# A minibinder against pyruvate:ferredoxin oxidoreductase

The starting design is a 63-residue minibinder that lays a strand along its target, bacterial pyruvate:ferredoxin (flavodoxin) oxidoreductase, with a helix on either side. All structures and binding effects here come from computation, and none from laboratory measurement.

Target sequence: MPKKDLGLLAMTYGNIYVAKVAMGANTNQTVKAFVEAEAYPGPSLIIAYSHCIAHGINMTLGHQEQKKAVACGHWPLYRFDPRLTEQGKNPLQLDSKAPTIEFEEYAYGENRYRTLKQSKPEAAAKLIKLASNDAVKRYALMEQLANLNCDK

Starting design: DIEKIKDFIKELEKIQETVPYNEPKTFEFGGKKFLIVFLDEEPSPKELKELQKKIDVFIEKDQ

Backbone model:
């Protein structure tokens, strides 16, 4: 069963501030999101990147792995501010660029992928390709939504 | 205040490894409550249903 986007689901409420951030990848975007969320006169949801312990990363390289997650499109950075709709503007603002590295470069920072590659290399290659396609598609969708022209 | 927000973010970064993964947690800053979820990938459909229930409770409590 395909995974669903938590941020997109949250945006459907229409009356909550939503941000996706990576504190180790982009400090300035994170600050902007919290400033806006504090000022927003309604509920605020922050989706923050944090390594799952079960995925196995080198903690001394944690910020580098967060930067790779953003750079490969796996973790798009954005802010959804319902106040902008009242100004006739698109409430969704995309803060991260199109992928500049391959998903594989991000993925092998996690022990779960490295272990799978050693034990079942063909399965690892298939999984990486599926995850890479998913990341590219999800980033492209977010990019298209953020580029919508909100005419009044 | 931007400096206070920067301090709050530093605190979150220090505790992020001790906060339960995929478990929404309420944090308070400036008299306002934030719902924060720590993830490294999109949740499964089952996990998303549980998250949605907690988001709904948070929104309702803010009333």
């Amino acid at each position: 069963m395909p995974k669903k986007d938590l941020g997109l689901l949250a945006m459907t409420y229409g009356n909550i501030y939503v941000a996706k951030v990576a504190m180790g990848a982009n400090t300035n975007q994170t600050v902007k999101a919290f400033v806006e969320a504090e000022a927003y006169p309604g509920p605020s949801l922050i989706i923050a990147y944090s390594h799952c312990i079960a995925h196995g990363i080198n903690m001394t390289l944690g910020h580098q792995e967060q930067k790779k997650a953003v750079a490969c499109g796996h973790w798009p950075l954005y802010r959804f501010d319902p106040r902008l709709t009242e100004q006739g503007k698109n409430p969704l603002q995309l803060d991260s660029k199109a992928p500049t590295i391959e998903f594989e470069e991000y993925a092998y920072g996690e022990n779960r992928y490295r272990t799978l590659k050693q034990s079942k290399p063909e399965a690892a290659a298939k999984l990486i390709k599926l995850a890479s396609n998913d990341a590219v598609k999800r980033y492209a969708l977010m990019e298209q939504l953020a580029n919508l022209n909100c005419d009044k | 205040d931007i400096e206070k927000i920067k301090d709050f973010i530093k605190e979150l970064e220090k505790i992020q490894e001790t906060v339960p993964y995929n478990e929404p947690k309420t944090f308070e800053f400036g008299g306002k409550k934030f719902l924060i979820v720590f993830l490294d990938e999109e949740p499964s459909p089952k996990e998303l249903k549980e998250l949605q229930k907690k988001i709904d409770v948070f929104i309702e409590k803010d009333q």

Binder Leu35, Val37 and Leu39, in the second strand, form backbone hydrogen bonds with the target strand from Ser44 to Ser50. The binder's first helix covers target Met23 and Phe34, and its second lies along target Leu6, Leu9, Tyr13 and Pro43. Each variant mutates the reference, the best binder so far, and is compared with it.

## The pairing strand and its flanks

The first variant combines I36M and P43Y, and its predicted affinity is far lower. Binder Met36 still meets target Phe34 and Ile46, while Tyr43, in the binder's loop, adds a backbone bond to target Lys4. Nearby, binder Asp40 loses bonds to target Cys52 and His55. The mutated sites keep their partners, so the contacts hardly explain so large a drop.

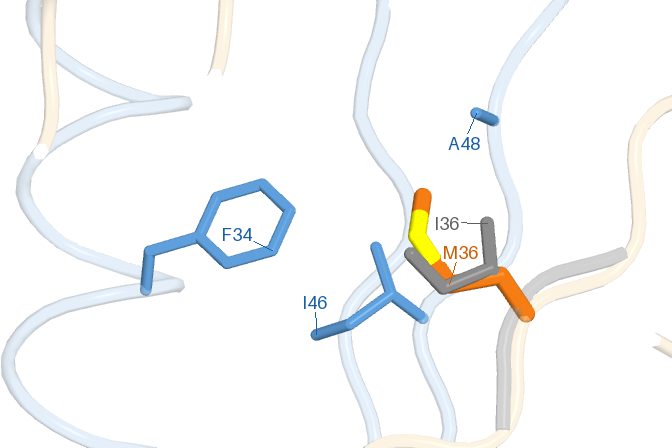
I36M beside target Phe34, Ile46 and Ala48, with the old side chain gray, the new one orange and the target's residues blue. Each close-up shows one of several predicted models, with close polar atoms joined by dashes; a bond that most other predictions lack is treated as absent in the text.

Together, F8L, E13I and L39V underperform in silico. Binder Leu8 and Val39 retain their contacts, but Ile13 trades a hydrogen bond to target His63 for contact with target Met23. The smaller side chains at 8 and 39 may fill their hydrophobic sites less well.

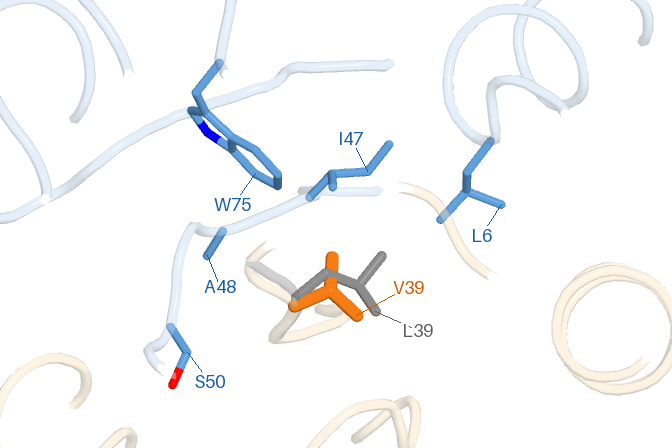
L39V with target Leu6, Ile47, Ala48, Ser50 and Trp75.

F34K with L48D is predicted to diminish binding sharply. Binder Lys34 leaves target Phe34 and takes over backbone bonds that binder Lys32 makes in the reference. Binder Asp48 forms a salt bridge with target Lys4 but abandons target Leu6 and Leu9. Both mutations put charge on hydrophobic surface, a cost the new polar bonds probably cannot repay.

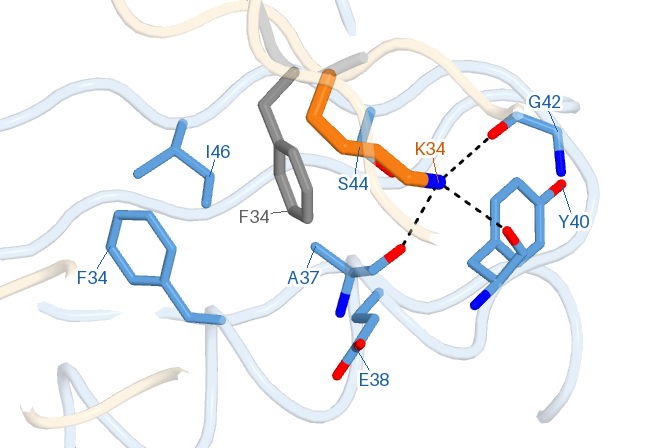
F34K near target Phe34, Ala37, Glu38, Tyr40, Gly42, Ser44 and Ile46.

## The helices and the strand's entrance

E13Q and I59V leave predicted affinity essentially unchanged. Binder Gln13 bonds to the backbone of target Met23 instead of to His63. The shorter binder Val59 still touches target Pro43 but no longer Tyr13 or Ile16, suggesting some slack at this end of the helix.

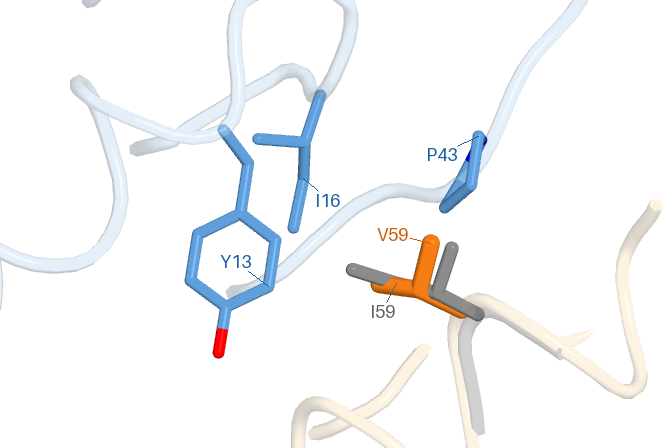
I59V with target Tyr13, Ile16 and Pro43.

With E17Q, K32D and E41V, predicted affinity is lower. Binder Gln17 leaves target Met59, and binder Val41 gives up salt bridges to target Lys3 and Arg112. Binder Asp32 cannot replace lysine's hydrogen bonds to the backbone of target Ala37, Tyr40 and Gly42, and it sits near target Glu38. That like-charge pairing is a plausible liability.

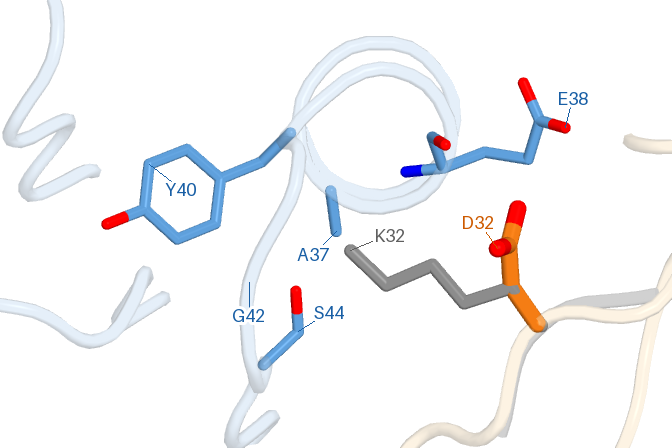
K32D near target Ala37, Glu38, Tyr40, Gly42 and Ser44.

The variant carrying K6H, E13R and L35V underperforms in silico. Binder His6 settles against target Val31, Arg13 lacks the bond to target His63, and Val35 preserves the strand pairing. Farther away, binder Pro43 and Leu51 lose touch with target Leu6. No single cause stands out.

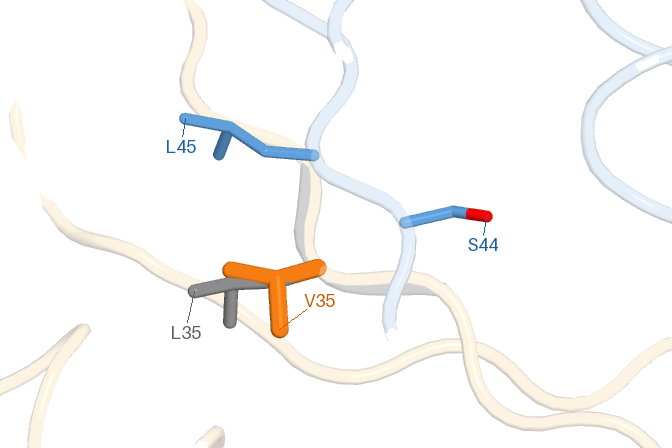
L35V beside target Ser44 and Leu45.

## The strand's end and the adjoining loop

K25V, L39M and P45D make no appreciable difference to predicted binding. Binder position 25 has no lasting target contact either way, and Asp45 loses proline's contact with target Met1. The longer binder Met39 reaches target Leu6 and Ile47 as well as Trp75, although binder Pro43 and Leu51 slip away from that same leucine.

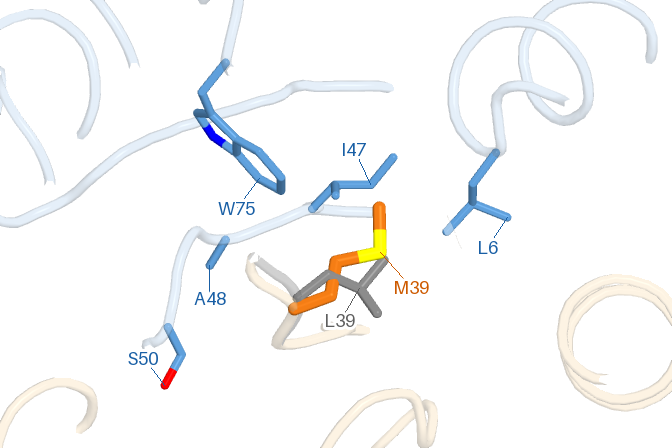
L39M among target Leu6, Ile47, Ala48, Ser50 and Trp75.

Predicted affinity is much lower with D40Y, E41L and I55Y. Binder Tyr40 loses the bonds to target Ser50, Cys52 and His55, and Leu41 cannot form salt bridges. Binder Tyr55 swaps target Tyr13 for Ala10, Ile16 and Leu45. The bulky rings may unsettle the loop and helix, since several neighbors lose contact with target Leu6.

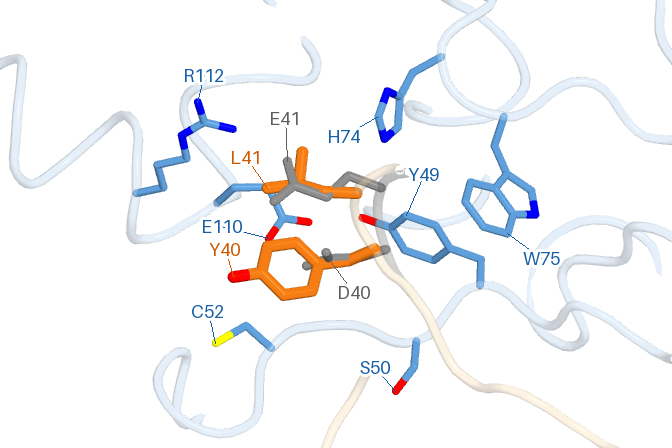
D40Y and E41L near target Tyr49, Ser50, Cys52, His74, Trp75, Glu110 and Arg112.

D40P, P45D and L51I are predicted to boost binding, and this variant becomes the reference. Binder Pro40 keeps only the backbone bond to target His74, but it removes a negative charge beside target Glu110 and may stiffen the loop. Binder Asp45 only grazes the target, Ile51 maintains contact with target Leu6, and Val37 now meets target Ile47. The gain cannot be assigned to one mutation.

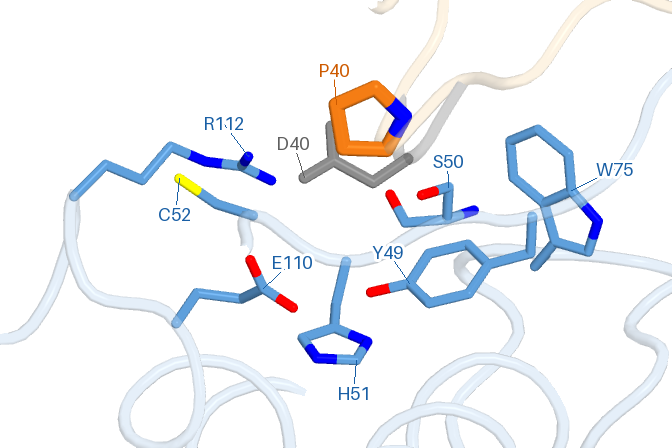
D40P near target Tyr49, Ser50, His51, Cys52, Trp75, Glu110 and Arg112.

E13Q, P40D and I59V perform about as well as this reference in silico. Binder Gln13 again bonds to the backbone of target Met23, and Val59 loses target Tyr13. Binder Asp40 recovers its hydrogen bonds along with its unfavorable neighbor, target Glu110. Since E13Q and I59V are neutral on the starting design, proline alone seems unlikely to explain the preceding gain.

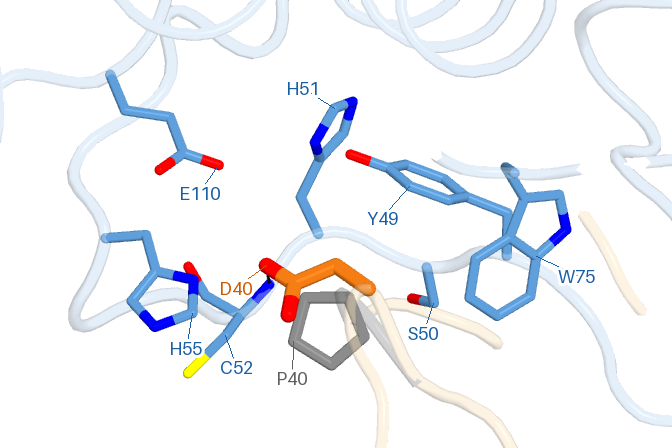
P40D with target Tyr49, Ser50, His51, Cys52, His55, Trp75 and Glu110.

## The amino terminus and the helical faces

D1I, E13V and L48A are predicted to diminish binding. Binder Ile1 finds no stable partner, and Val13 cannot bond to target His63. Binder Ala48 touches target Lys4 but falls short of Leu6 and Leu9, plausibly leaving that hydrophobic patch underfilled.

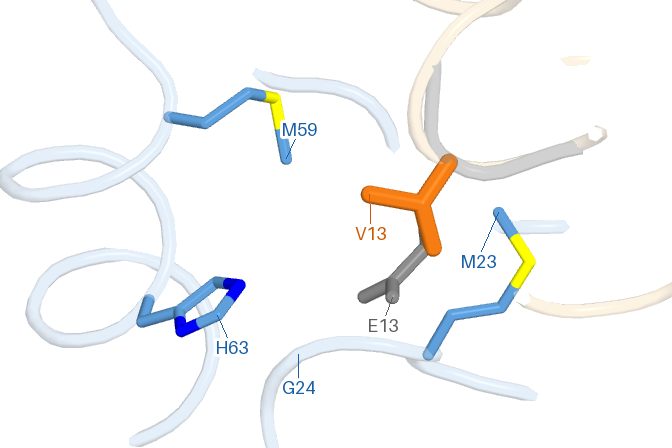
E13V near target Met23, Gly24, Met59 and His63.

A variant with D1H, I36Y and Q52V underperforms by a wide margin in silico. Binder His1 gains a hydrogen bond to target Glu38, while Val52 loses one to target Tyr13. Binder Tyr36 keeps isoleucine's partners, but binder Ile5 loses target Phe34, hinting that the ring crowds this cluster. Both replacements of Ile36 so far accompany large losses, so its shape may matter.

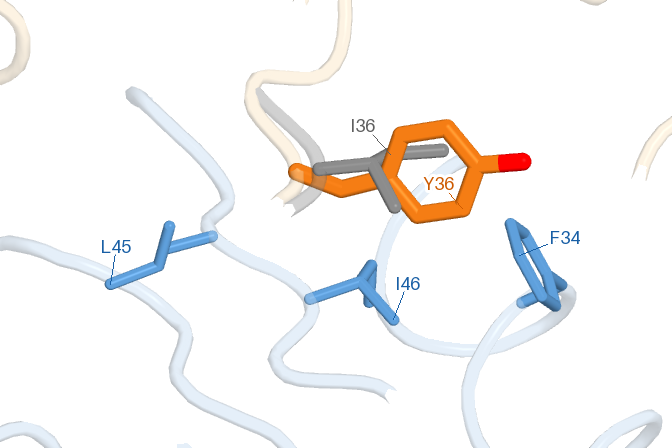
I36Y beside target Phe34, Leu45 and Ile46.

Predicted affinity holds steady with E17D, E41A and L48V. Binder Asp17 bonds to target His51, and Ala41 gives up the salt bridges, which therefore look dispensable in this combination. Binder Val48 loses target Leu9 but, unlike alanine or aspartate, still reaches target Leu6.

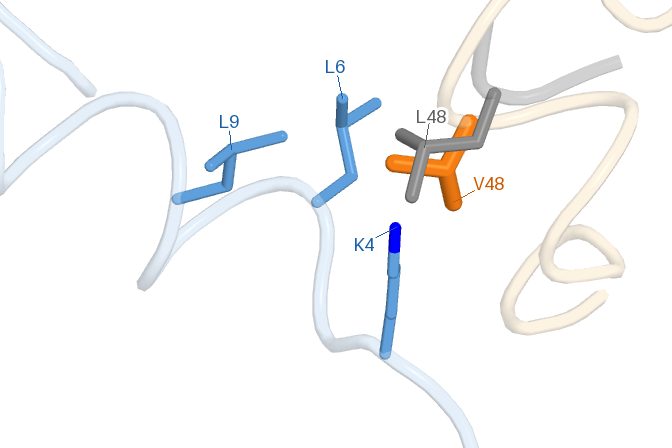
L48V with target Lys4, Leu6 and Leu9.

## The two strands and their surroundings

I36E, L39V and D56S are predicted to diminish binding severely. Binder Ser56 preserves the bond to target Tyr13, but Glu36 loses its hydrophobic contacts, and Val39 loses both target Trp75 and its strand pairing. Valine keeps that pairing in the earlier L39V variant, so the charge at 36 is the likelier disruption.

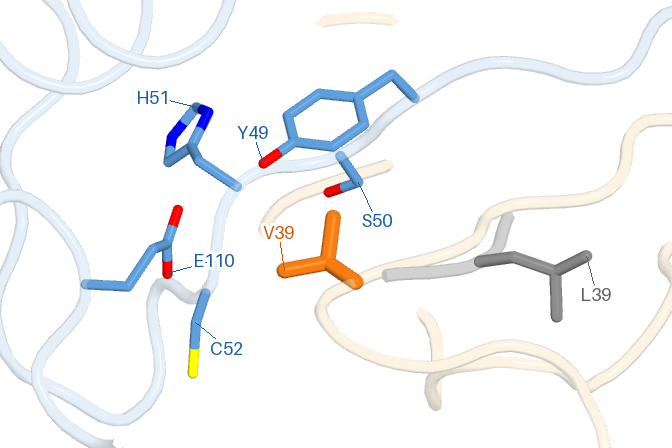
L39V near target Tyr49, Ser50, His51, Cys52 and Glu110, with the old binder laid onto the new pose.

For G30A, K32L and L39K, predicted affinity is far lower. Binder Ala30 remains peripheral, and Leu32 cannot make lysine's hydrogen bonds. Binder Lys39 stays paired through its backbone but loses target Trp75. A polar site turns hydrophobic and a hydrophobic site turns charged, and either mismatch could be costly.

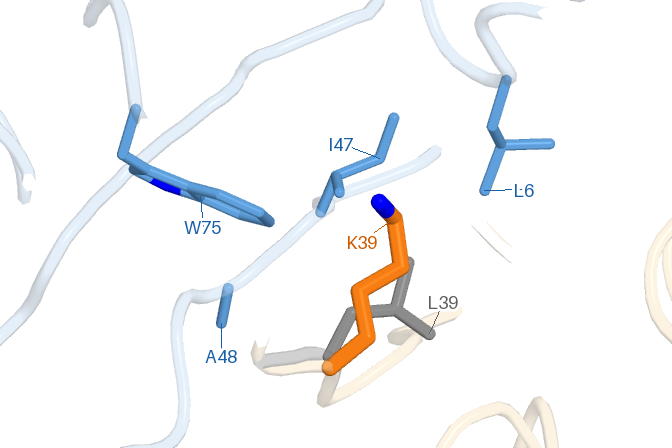
L39K among target Leu6, Ile47, Ala48 and Trp75.

L39M with F58Y outperforms the reference in silico and replaces it. Binder Met39 again adds target Leu6 and Ile47 to its contact with Trp75. Binder Tyr58 stays against target Pro43 and gains a hydrogen bond to the backbone of target Ser44, presumably through its new hydroxyl. L39M also appears in a neutral variant, which hints at a role for tyrosine, but neither mutation is tested alone.

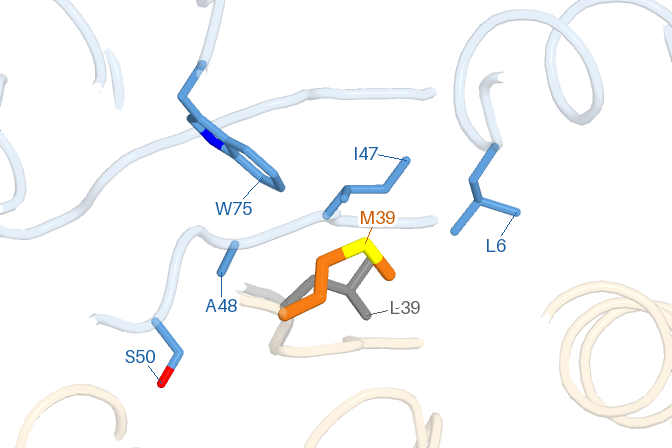
L39M in this variant, with target Leu6, Ile47, Ala48, Ser50 and Trp75.

F29H and G30Q have little net effect on predicted binding, so the reference stands. Binder His29 hydrogen-bonds to target Glu38, which phenylalanine merely rests against, and Gln30 only brushes it. This edge appears to accept either kind of contact.

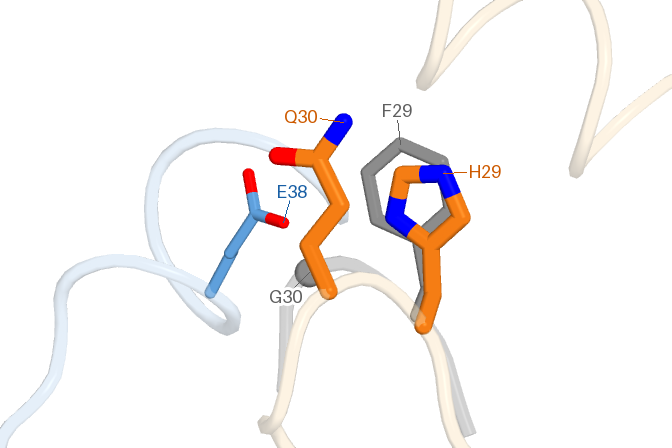
F29H and G30Q beside target Glu38.

## The whole interface

The best design overall is the L39M and F58Y variant, which also carries D40P, P45D and L51I. Its predicted affinity is higher than the starting design's, and its interface is modelled with confidence.

Final design: DIEKIKDFIKELEKIQETVPYNEPKTFEFGGKKFLIVFMPEEPSDKELKEIQKKIDVYIEKDQ

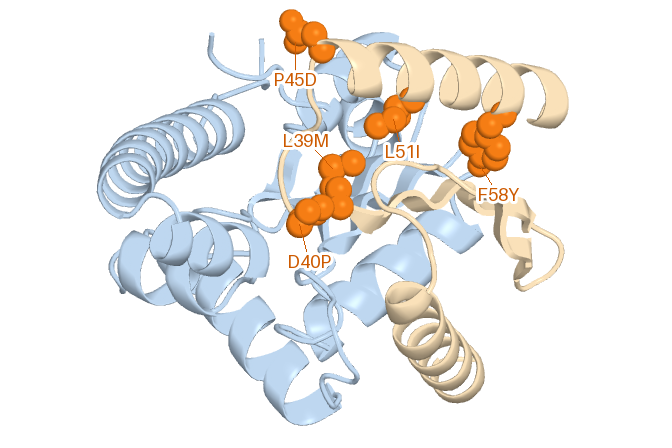
The final complex, with the target pale blue, the binder pale orange and side chains that differ from the start as orange spheres.

Because the mutations come in groups, preferences at single positions are inferences. The predictions favor intact strand pairing through binder positions 35, 37 and 39, surrounded by well-fitted hydrophobic side chains. Binder Ile5, Phe8, Ile9, Leu12, Phe34 and Ile36 cover target Phe34. Methionine or leucine at binder position 39 meets target Trp75, and leucine or valine at 48 reaches target Leu6.

Among polar contacts, they favor binder Lys32 against the target backbone, Tyr58 beside target Ser44, and glutamate or glutamine at binder position 13. Binder positions 29, 30, 41 and 59 look more forgiving, and 40 accepts proline or aspartate. The predictions argue against charge at binder positions 34, 36, 39 and 48, against replacing binder Lys32, and against bulky rings at 36, 40, 43 and 55.